The target was a plasmid stabilization system protein from Anaerovibrio, possibly a single domain of it: MKYTVIVSPNAKEQLVTKAAELTIVQDEALGQKFIDAFISGKESLENMPERGARRLKYLPPMYRLIPFWLHLWLVYRVNKKEKVVYIDLVLDDRSDYGSLFDT

The starting antibody Fv, with VH and VL each numbered sequentially, was: VH: QVQLQQWGAGLLKPSETLSLTCAVYGGDSDWYTISWIRQPPGKGLEWIGEINQFGNSLYNPSLKSRVTISVDTSKNQFSLKLSSVTAADTAVYYCARVGAPILGHRKVNWGQGTLVTVSS VL: DVVMTQSPLSLPVTPGEPASISCRSSQSLVGLSGKSNLDWYLQKPGQSPQLLIYLGSKRASGVPDRFSGSGSGTDFTLKISRVEAEDVGVYYCMQTLQVPPTFGQGTKVEIK

Co-folded model of the target and the binder:
């Protein structure tokens, strides 16, 4: 049974910003390839979403990661009861997100 | 433990195509990108472009019309082609592996560099 | 392109003394994490560049603690608390926020 995949407003904003950058700096074809890569990554989470690693100690433990573009990853959580996946943000693996979750 | 080995022709005539290969040995099974960077003799560094293991690439706009970066995923080999070379393309060309560790420190490993000279 | 300006371009040093290199970007390098997307590299004579500092202030693996990075936004500093003979070479800052990534001109550090 497939999971419903929901993209948060923050993740959408990150994705739109990146797609616009690629289109302007490179070309429209590359911007479209980026969007297609995201769509493919999002659709892949409809099945077996618990395959993503929970390897970043500075993220809350429910978060999982899959790669989709160059150095970018989808950060998501799974609600097994409701059969829903939430993509909450895009992680750039060249950045340190640990400070965002320190307390 | 990660090693990068570069090879390709080091002497070109104007209008020829520069063609270099970078092979990645060892290392984690984590995601990474390969960047190509060049350095004219006695000068600074210029980023040419990057590619991931699946062929998604990104190029410096200043070179985009002449550059192609590609990957042979079965061999972990990455190629740089730069068409229509001139003397201005004379440089040491590096490949660099930028790792994507889920945890820990950023890792960047550089190849040994390949001097490419474009004769007049 | 984001322009990266280093100062000084030449830095003669005495072993055991501190050294400081400045890097300024033409626009803010602050990314999503609130960290600055600024790396420092050292290219020793005859060698490939090696990463020293990333995200403005984080030391790469195996880099001695005498190297430190500071600054944020547009102004960055690399400090060497006590220079050693092995620290000679050309230091480059590099921004990684905008495509294309761009380097400063380099600062040549050499023993007096």
């Amino acid at each position: 049974m497939k999971y419903t995949v929901i993209v948060s407003p923050n993740a959408k904003e990150q994705l739109v910003t990146k797609a616009a950058e690629l289109t302007i700096v490179q070309d429209e074809a590359l911007g479209q390839k980026f969007i297609d890569a995201f769509i493919s990554g999002k659709e892949s989470l409809e099945n077996m979403p618990e395959r993503g690693a929970r390897r970043l100690k500075y993220l809350p433990p429910m978060y999982r990661l899959i790669p989709f573009w160059l150095h970018l990853w989808l950060v998501y959580r799974v609600n097994k009861k409701e059969k829903v996946v939430y993509i909450d943000l895009v992680l750039d693996d060249r950045s340190d997100y640990g400070s965002l979750f320190d307390t | 433990q990660v090693q990068l080995q570069q090879w390709g022709a080091g002497l070109l005539k104007p209008s020829e195509t520069l063609s270099l290969t970078c092979a990645v040995y060892g290392g984690d099974s984590d995601w990474y990108t390969i960047s190509w960077i060049r350095q004219p003799p006695g000068k600074g560094l210029e980023w040419i472009g990057e590619i991931n293991q699946f062929g998604n690439s990104l190029y410096n706009p200043s070179l985009k019309s002449r550059v192609t970066i590609s990957v042979d995923t079965s061999k972990n080999q990455f190629s740089l082609k730069l068409s229509s070379v001139t003397a201005a393309d004379t440089a040491v060309y590096y490949c660099a592996r930028v790792g994507a560790p889920i945890l820990g420190h950023r890792k960047v490993n550089w190849g040994q560099g390949t001097l490419v000279t474009v004769s007049s | 392109d984001v322009v990266m300006t280093q100062s000084p371009l030449s830095l003669p040093v005495t072993p055991g003394e501190p050294a400081s290199i400045s890097c300024r970007s033409s626009q803010s390098l602050v990314g999503l994490s609130g960290k600055s997307n600024l790396d420092w590299y050292l290219q020793k004579p005859g060698q490939s560049p090696q990463l020293l500092i990333y995200l403005g202030s984080k030391r790469a693996s195996g880099v001695p603690d005498r190297f430190s990075g500071s600054g944020s936004g547009t102004d960055f500093t690399l400090k060497i608390s006590r220079v050693e003979a092995e620290d000679v070479g050309v230091y480059y800052c590099m921004q990684t926020l905008q495509v294309p990534p761009t380097f400063g001109q380099g600062t040549k550090v050499e023993i007096k």

All structures and binding effects here came from model predictions, and experiments might show something different.

The first step was VL Q98Y, in CDR-L3, and it was expected to make little difference to binding. The starting design had no reliable placement on the target, and the tyrosine found no lasting contact there. With nothing apparently gained from the aromatic ring, the starting design was kept.

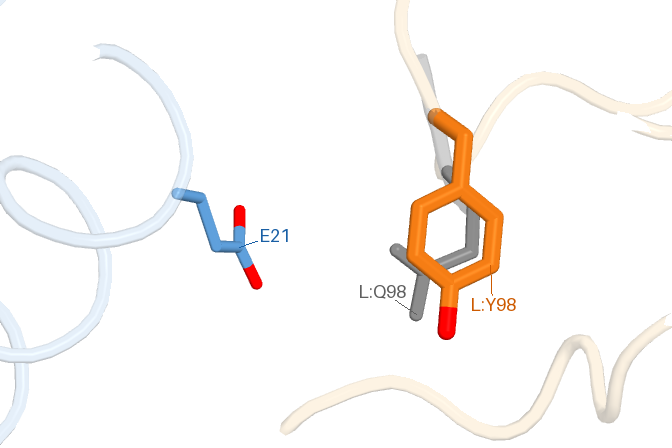
VL Q98Y is shown with target E21, with the old side chain in gray, the new one in orange and target residues in blue. Each close-up shows one of several predicted models, with close polar atoms joined by dashes; the description keeps to bonds found in a majority of the models.

Next came VL L55Y, in CDR-L2, which was predicted to bind more weakly than the starting design. The substitution traded a branched aliphatic side chain for a larger aromatic one. Neither version settled convincingly on the target, so no particular contact could account for the decline.

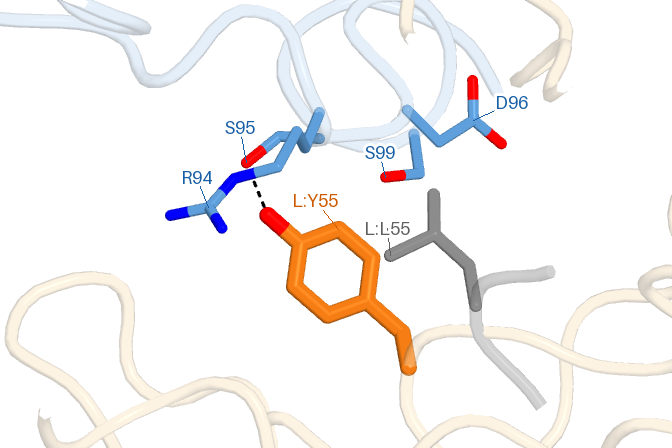
VL L55Y is shown with target R94, S95, D96 and S99.

In CDR-H2, VH N52L was expected to hurt. Leucine is close to asparagine in size, but its side chain cannot form hydrogen bonds. That loss may have mattered, although the binding geometry was uncertain both before and after. The starting design remained the best design so far.

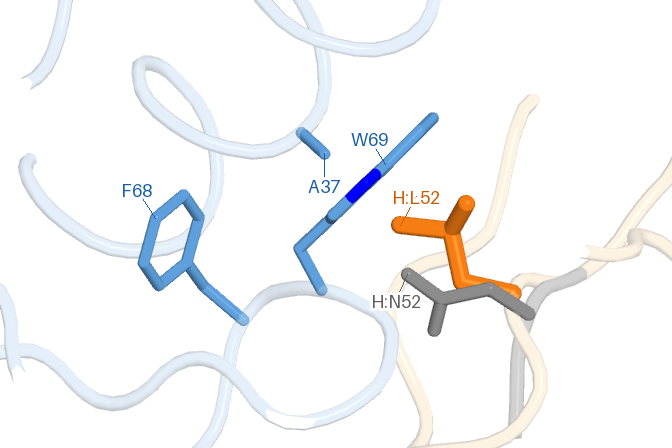
VH N52L is shown with target A37, F68 and W69, with the old binder laid onto the new pose.

With VL N37R, in CDR-L1, the antibody was predicted to bind more tightly. It now took up a defined position, in which the arginine formed a salt bridge with target D92, hydrogen-bonded to target S95 and lay against target R94. That put two positive charges close together, but the long reach to an acidic partner probably outweighed the repulsion. This became the best design so far, and the following steps were built on it.

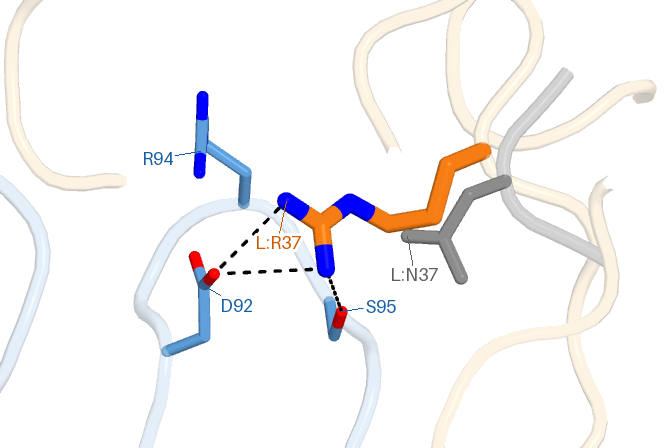
VL N37R is shown with target D92, R94 and S95.

Weaker binding was predicted for VL P101Y, in CDR-L3. The proline had made no consistent contact with the target, yet with tyrosine the complex lost its clear arrangement. Direct contacts did not explain this. Proline restricts the backbone, so it may have been holding the loop in a useful shape.

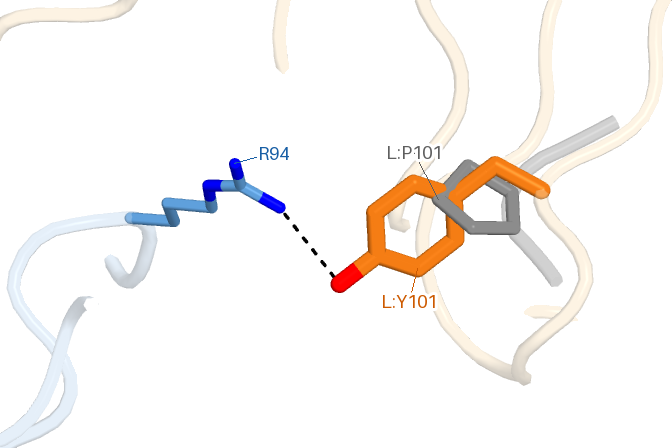
VL P101Y is shown with target R94.

The substitution VH A100I, in CDR-H3, was expected to hurt badly. Alanine had nestled against target W73 and D93, whereas the isoleucine variant could not be placed reliably. A methyl group probably filled the space available, leaving no room for a larger, branched side chain.

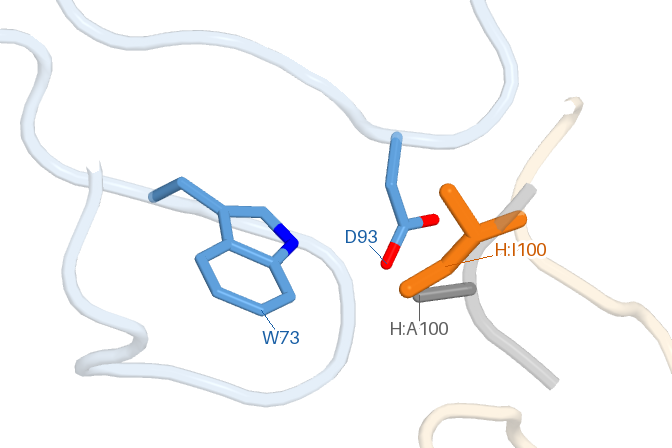
VH A100I is shown with target W73 and D93.

VH E50L, in CDR-H2, was predicted to bind much more weakly. Glutamate had rested against target L70 while hydrogen-bonding to target H71. Leucine could offer a nonpolar surface to the first but no hydrogen bond to the second, and the docking became uncertain. The polar tip of the glutamate therefore seemed important.

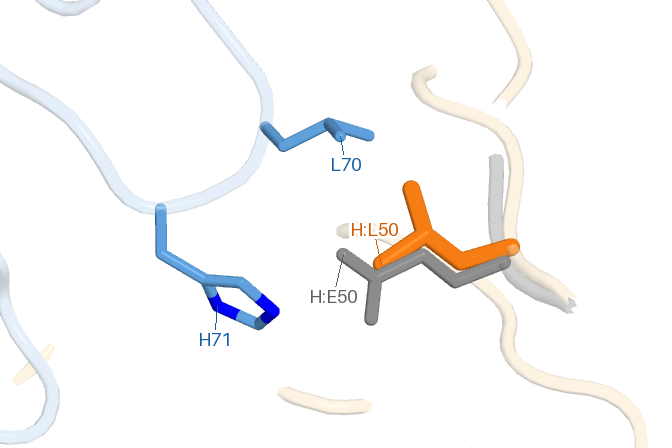
VH E50L is shown with target L70 and H71, with the variant laid onto the earlier design's pose.

One position along, VH I51F was expected to hurt severely. Isoleucine had only grazed target L70, and with phenylalanine no dependable binding mode emerged. So light a contact hardly explained so large an effect. This position usually faces into the antibody domain, where a bulky ring might have displaced the neighboring CDR-H2 residues.

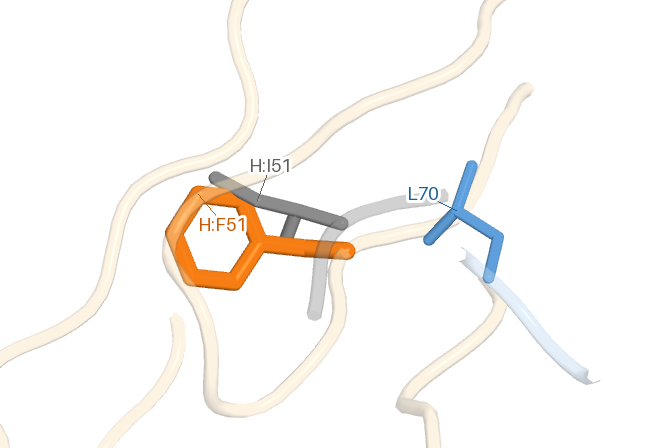
VH I51F is shown with target L70.

Back in CDR-L2, VL K58N was predicted to weaken binding. Lysine had leaned on target D96 and formed a salt bridge with it. Asparagine is shorter and neutral, so it could not supply that charge pairing, which plausibly explained why the variant had no well-defined position on the target.

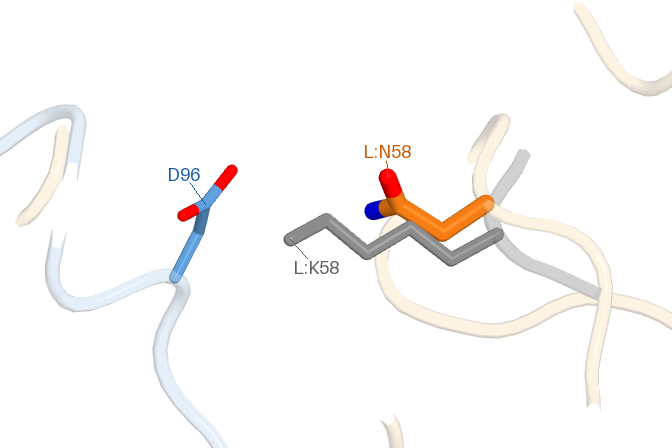
VL K58N is shown with target D96.

The next step, VH R106Y in CDR-H3, was expected to hurt. The arginine had lain against target R94 despite their matching charges, and tyrosine left the complex poorly defined. Arginines can stack through their flat guanidinium groups, and a rigid ring may have been unable to reproduce the fit.

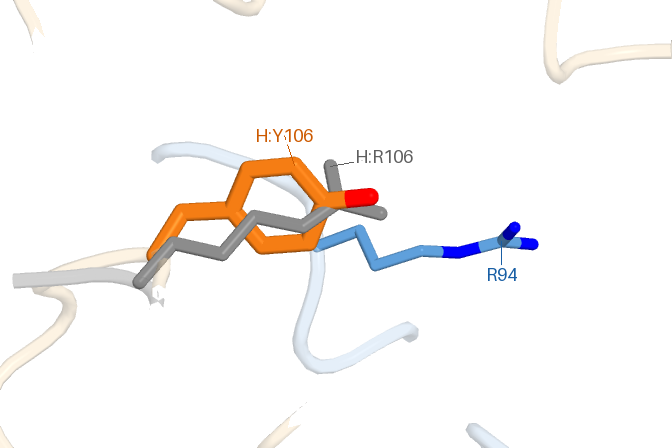
VH R106Y is shown with target R94.

For VH L103I, also in CDR-H3, predicted binding was about the same. Leucine had touched target R55, L56 and K57, while isoleucine kept only L56. Retaining the hydrophobic contact may have been enough, with the other two adding little. The design carrying only VL N37R remained the best design so far.

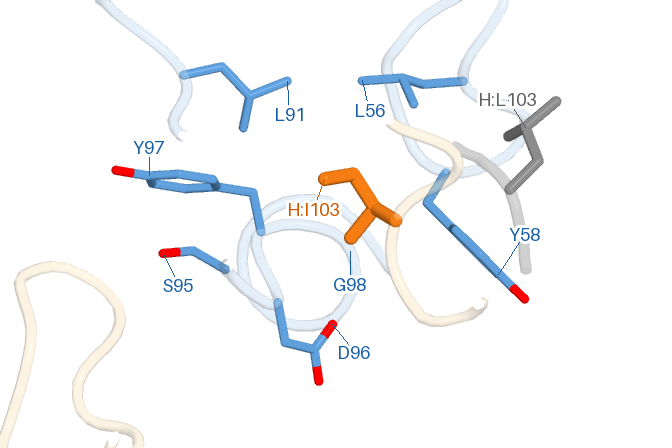
VH L103I is shown with target residues including L56, Y58 and L91, with the old binder laid onto the new pose.

VL L55E, in CDR-L2, was predicted to bind far more weakly. In the best design so far, this leucine sat against target S95 and D96. Glutamate would have brought a negative charge close to that aspartate, and the variant lost its clear placement. Repulsion was a likely contributor, but the earlier result with tyrosine suggested that leucine's size and nonpolar character mattered too.

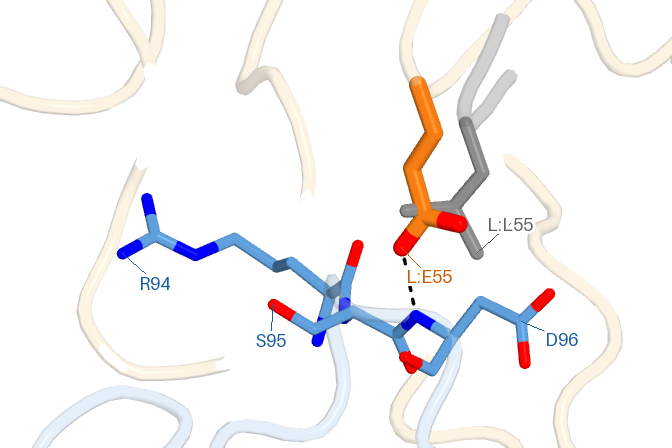
VL L55E is shown with target R94, S95 and D96.

In CDR-H2, VH Y59W was expected to hurt. Tyrosine had hydrogen-bonded to target Q26 through its backbone, which tryptophan could in principle also have done. Even so, the variant had no trustworthy docking. The larger ring system may have shifted the backbone or crowded its surroundings.

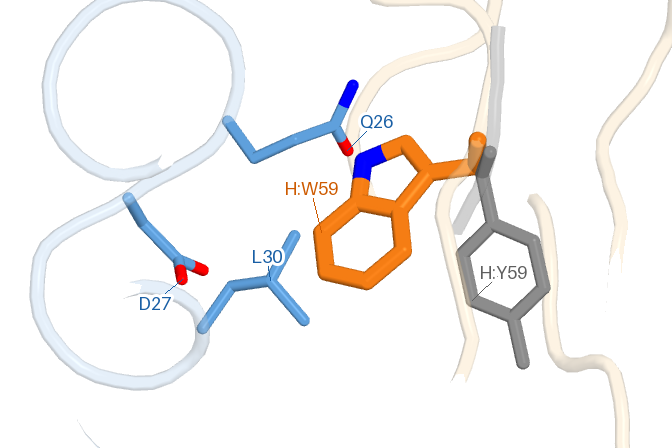
VH Y59W is shown with target Q26, D27 and L30.

Beside it, VH L58Y was predicted to weaken binding sharply. Leucine had fitted against target L22 and Q26, both in a helix, and with tyrosine the antibody no longer found a stable position. A long, flat ring with a hydroxyl tip probably suited that surface less well than a compact aliphatic group.

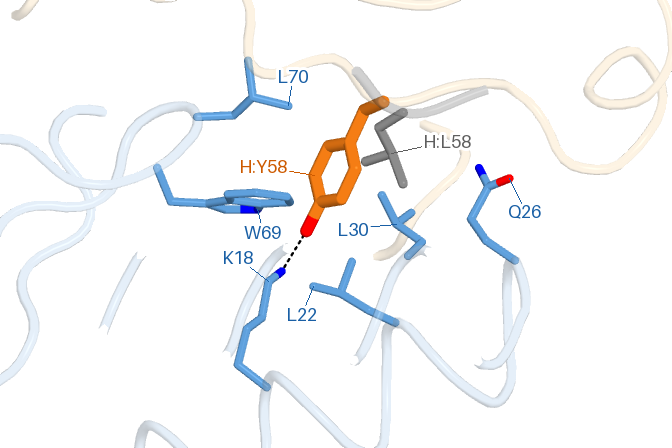
VH L58Y is shown with target K18, L22, Q26, L30, W69 and L70.

VH Y59T, in the same loop, was expected to leave binding essentially unchanged. The backbone hydrogen bond to target Q26 gave way to a glancing contact, and framework residue VH K64 stopped resting on Q26. Those contacts therefore seemed dispensable, and the trouble with tryptophan looked more like a matter of bulk. The substitution was not carried forward.

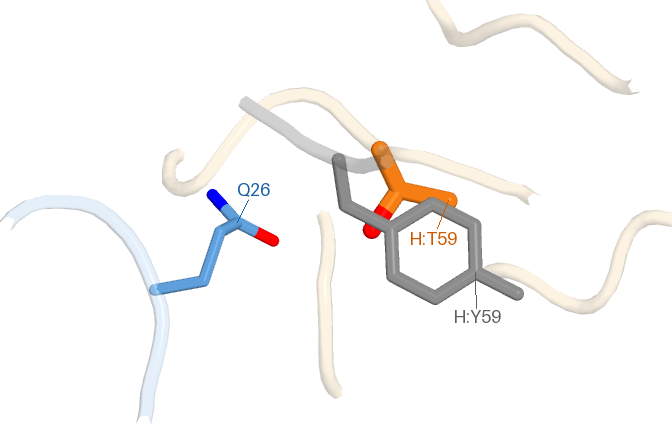
VH Y59T is shown with target Q26.

With VH N52D, in CDR-H2, the antibody was predicted to bind much more tightly. Asparagine had simply lain against target L70. Aspartate kept that contact and added a hydrogen bond to the L70 backbone. Nearby, VH W31 gained its own hydrogen bond to that backbone and VH F54 met target F68, although VH L58 lost touch with target L22.

A carboxylate is a strong acceptor for a backbone NH, and it may have anchored the target loop so that the surrounding residues could settle against it. That reading also fitted the poor result with leucine, whose side chain cannot accept such a bond. The substitution joined VL N37R in the best design so far.

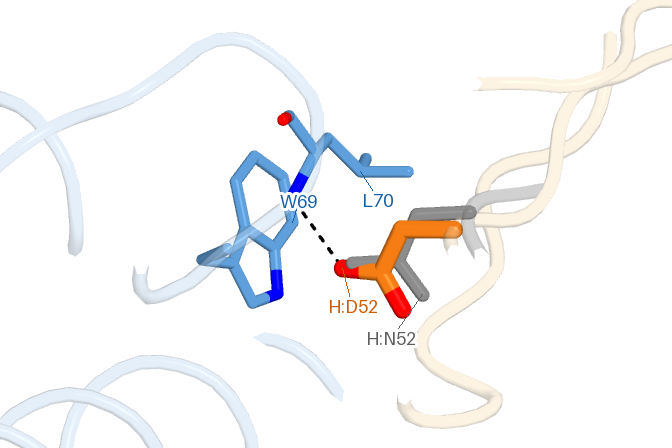
VH N52D is shown with target W69 and L70.

On that background, VH L58V in CDR-H2 was expected to hurt. Valine touched target Q26 and L70, just as leucine had, and VH L103 even gained a contact with target R55, so the contacts did not explain the decline. The shorter side chain may have filled the space less completely. Together with the tyrosine result, this suggested that leucine was about the size the site needed.

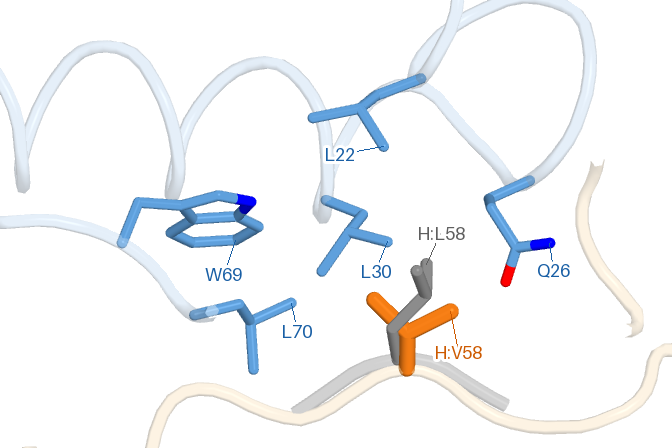
VH L58V is shown with target L22, Q26, L30, W69 and L70.

The best design overall carried VL N37R + VH N52D. It had a confidently modelled interface and was predicted to bind much more tightly than the starting antibody.

Its sequence was: VH: QVQLQQWGAGLLKPSETLSLTCAVYGGDSDWYTISWIRQPPGKGLEWIGEIDQFGNSLYNPSLKSRVTISVDTSKNQFSLKLSSVTAADTAVYYCARVGAPILGHRKVNWGQGTLVTVSS VL: DVVMTQSPLSLPVTPGEPASISCRSSQSLVGLSGKSRLDWYLQKPGQSPQLLIYLGSKRASGVPDRFSGSGSGTDFTLKISRVEAEDVGVYYCMQTLQVPPTFGQGTKVEIK

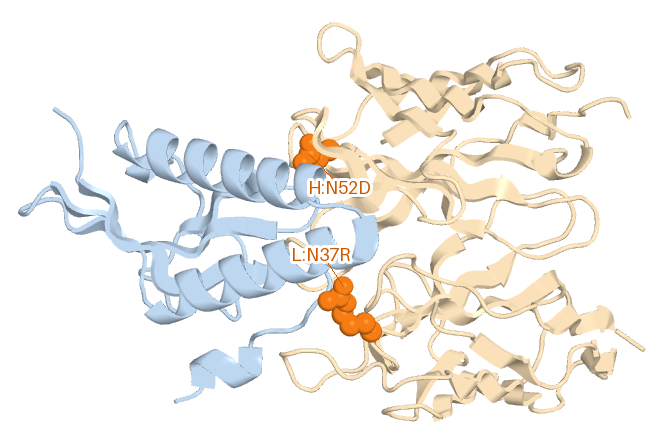
The whole final complex is shown with the target in pale blue, the binder in pale orange and the side chains that differ from the start as orange spheres.

The predictions favored a binder that gripped the target from P67 to W73, centered on the loop residues L70 and H71. This stretch called for hydrogen-bond acceptors set among packing side chains, with VH D52 bonding to the L70 backbone and VH E50 to H71. Leucine was disfavored at both positions. VH W31 and VH F54 supplied aromatic surfaces around them, though neither was varied.

At target D92 to D96, the predictions favored long, positive side chains, with VL R37 paired to D92 and VL K58 to D96. Between those two partners, target S95 and D96 suited the nonpolar VL L55, and target R94 suited arginine at VH 106 better than tyrosine. Close fits mattered as well, with a small alanine at VH 100 against target W73 and D93, and a medium-sized leucine at VH 58 against target Q26 and L70.

The changes to avoid, according to the predictions, were a negative charge beside target D96, removal of the acceptors facing target L70 and H71, and extra bulk at VH 51, 58, 59 or 100. VH I51 and VL P101 were worth keeping despite little or no target contact, perhaps because they shaped the loops that did the binding.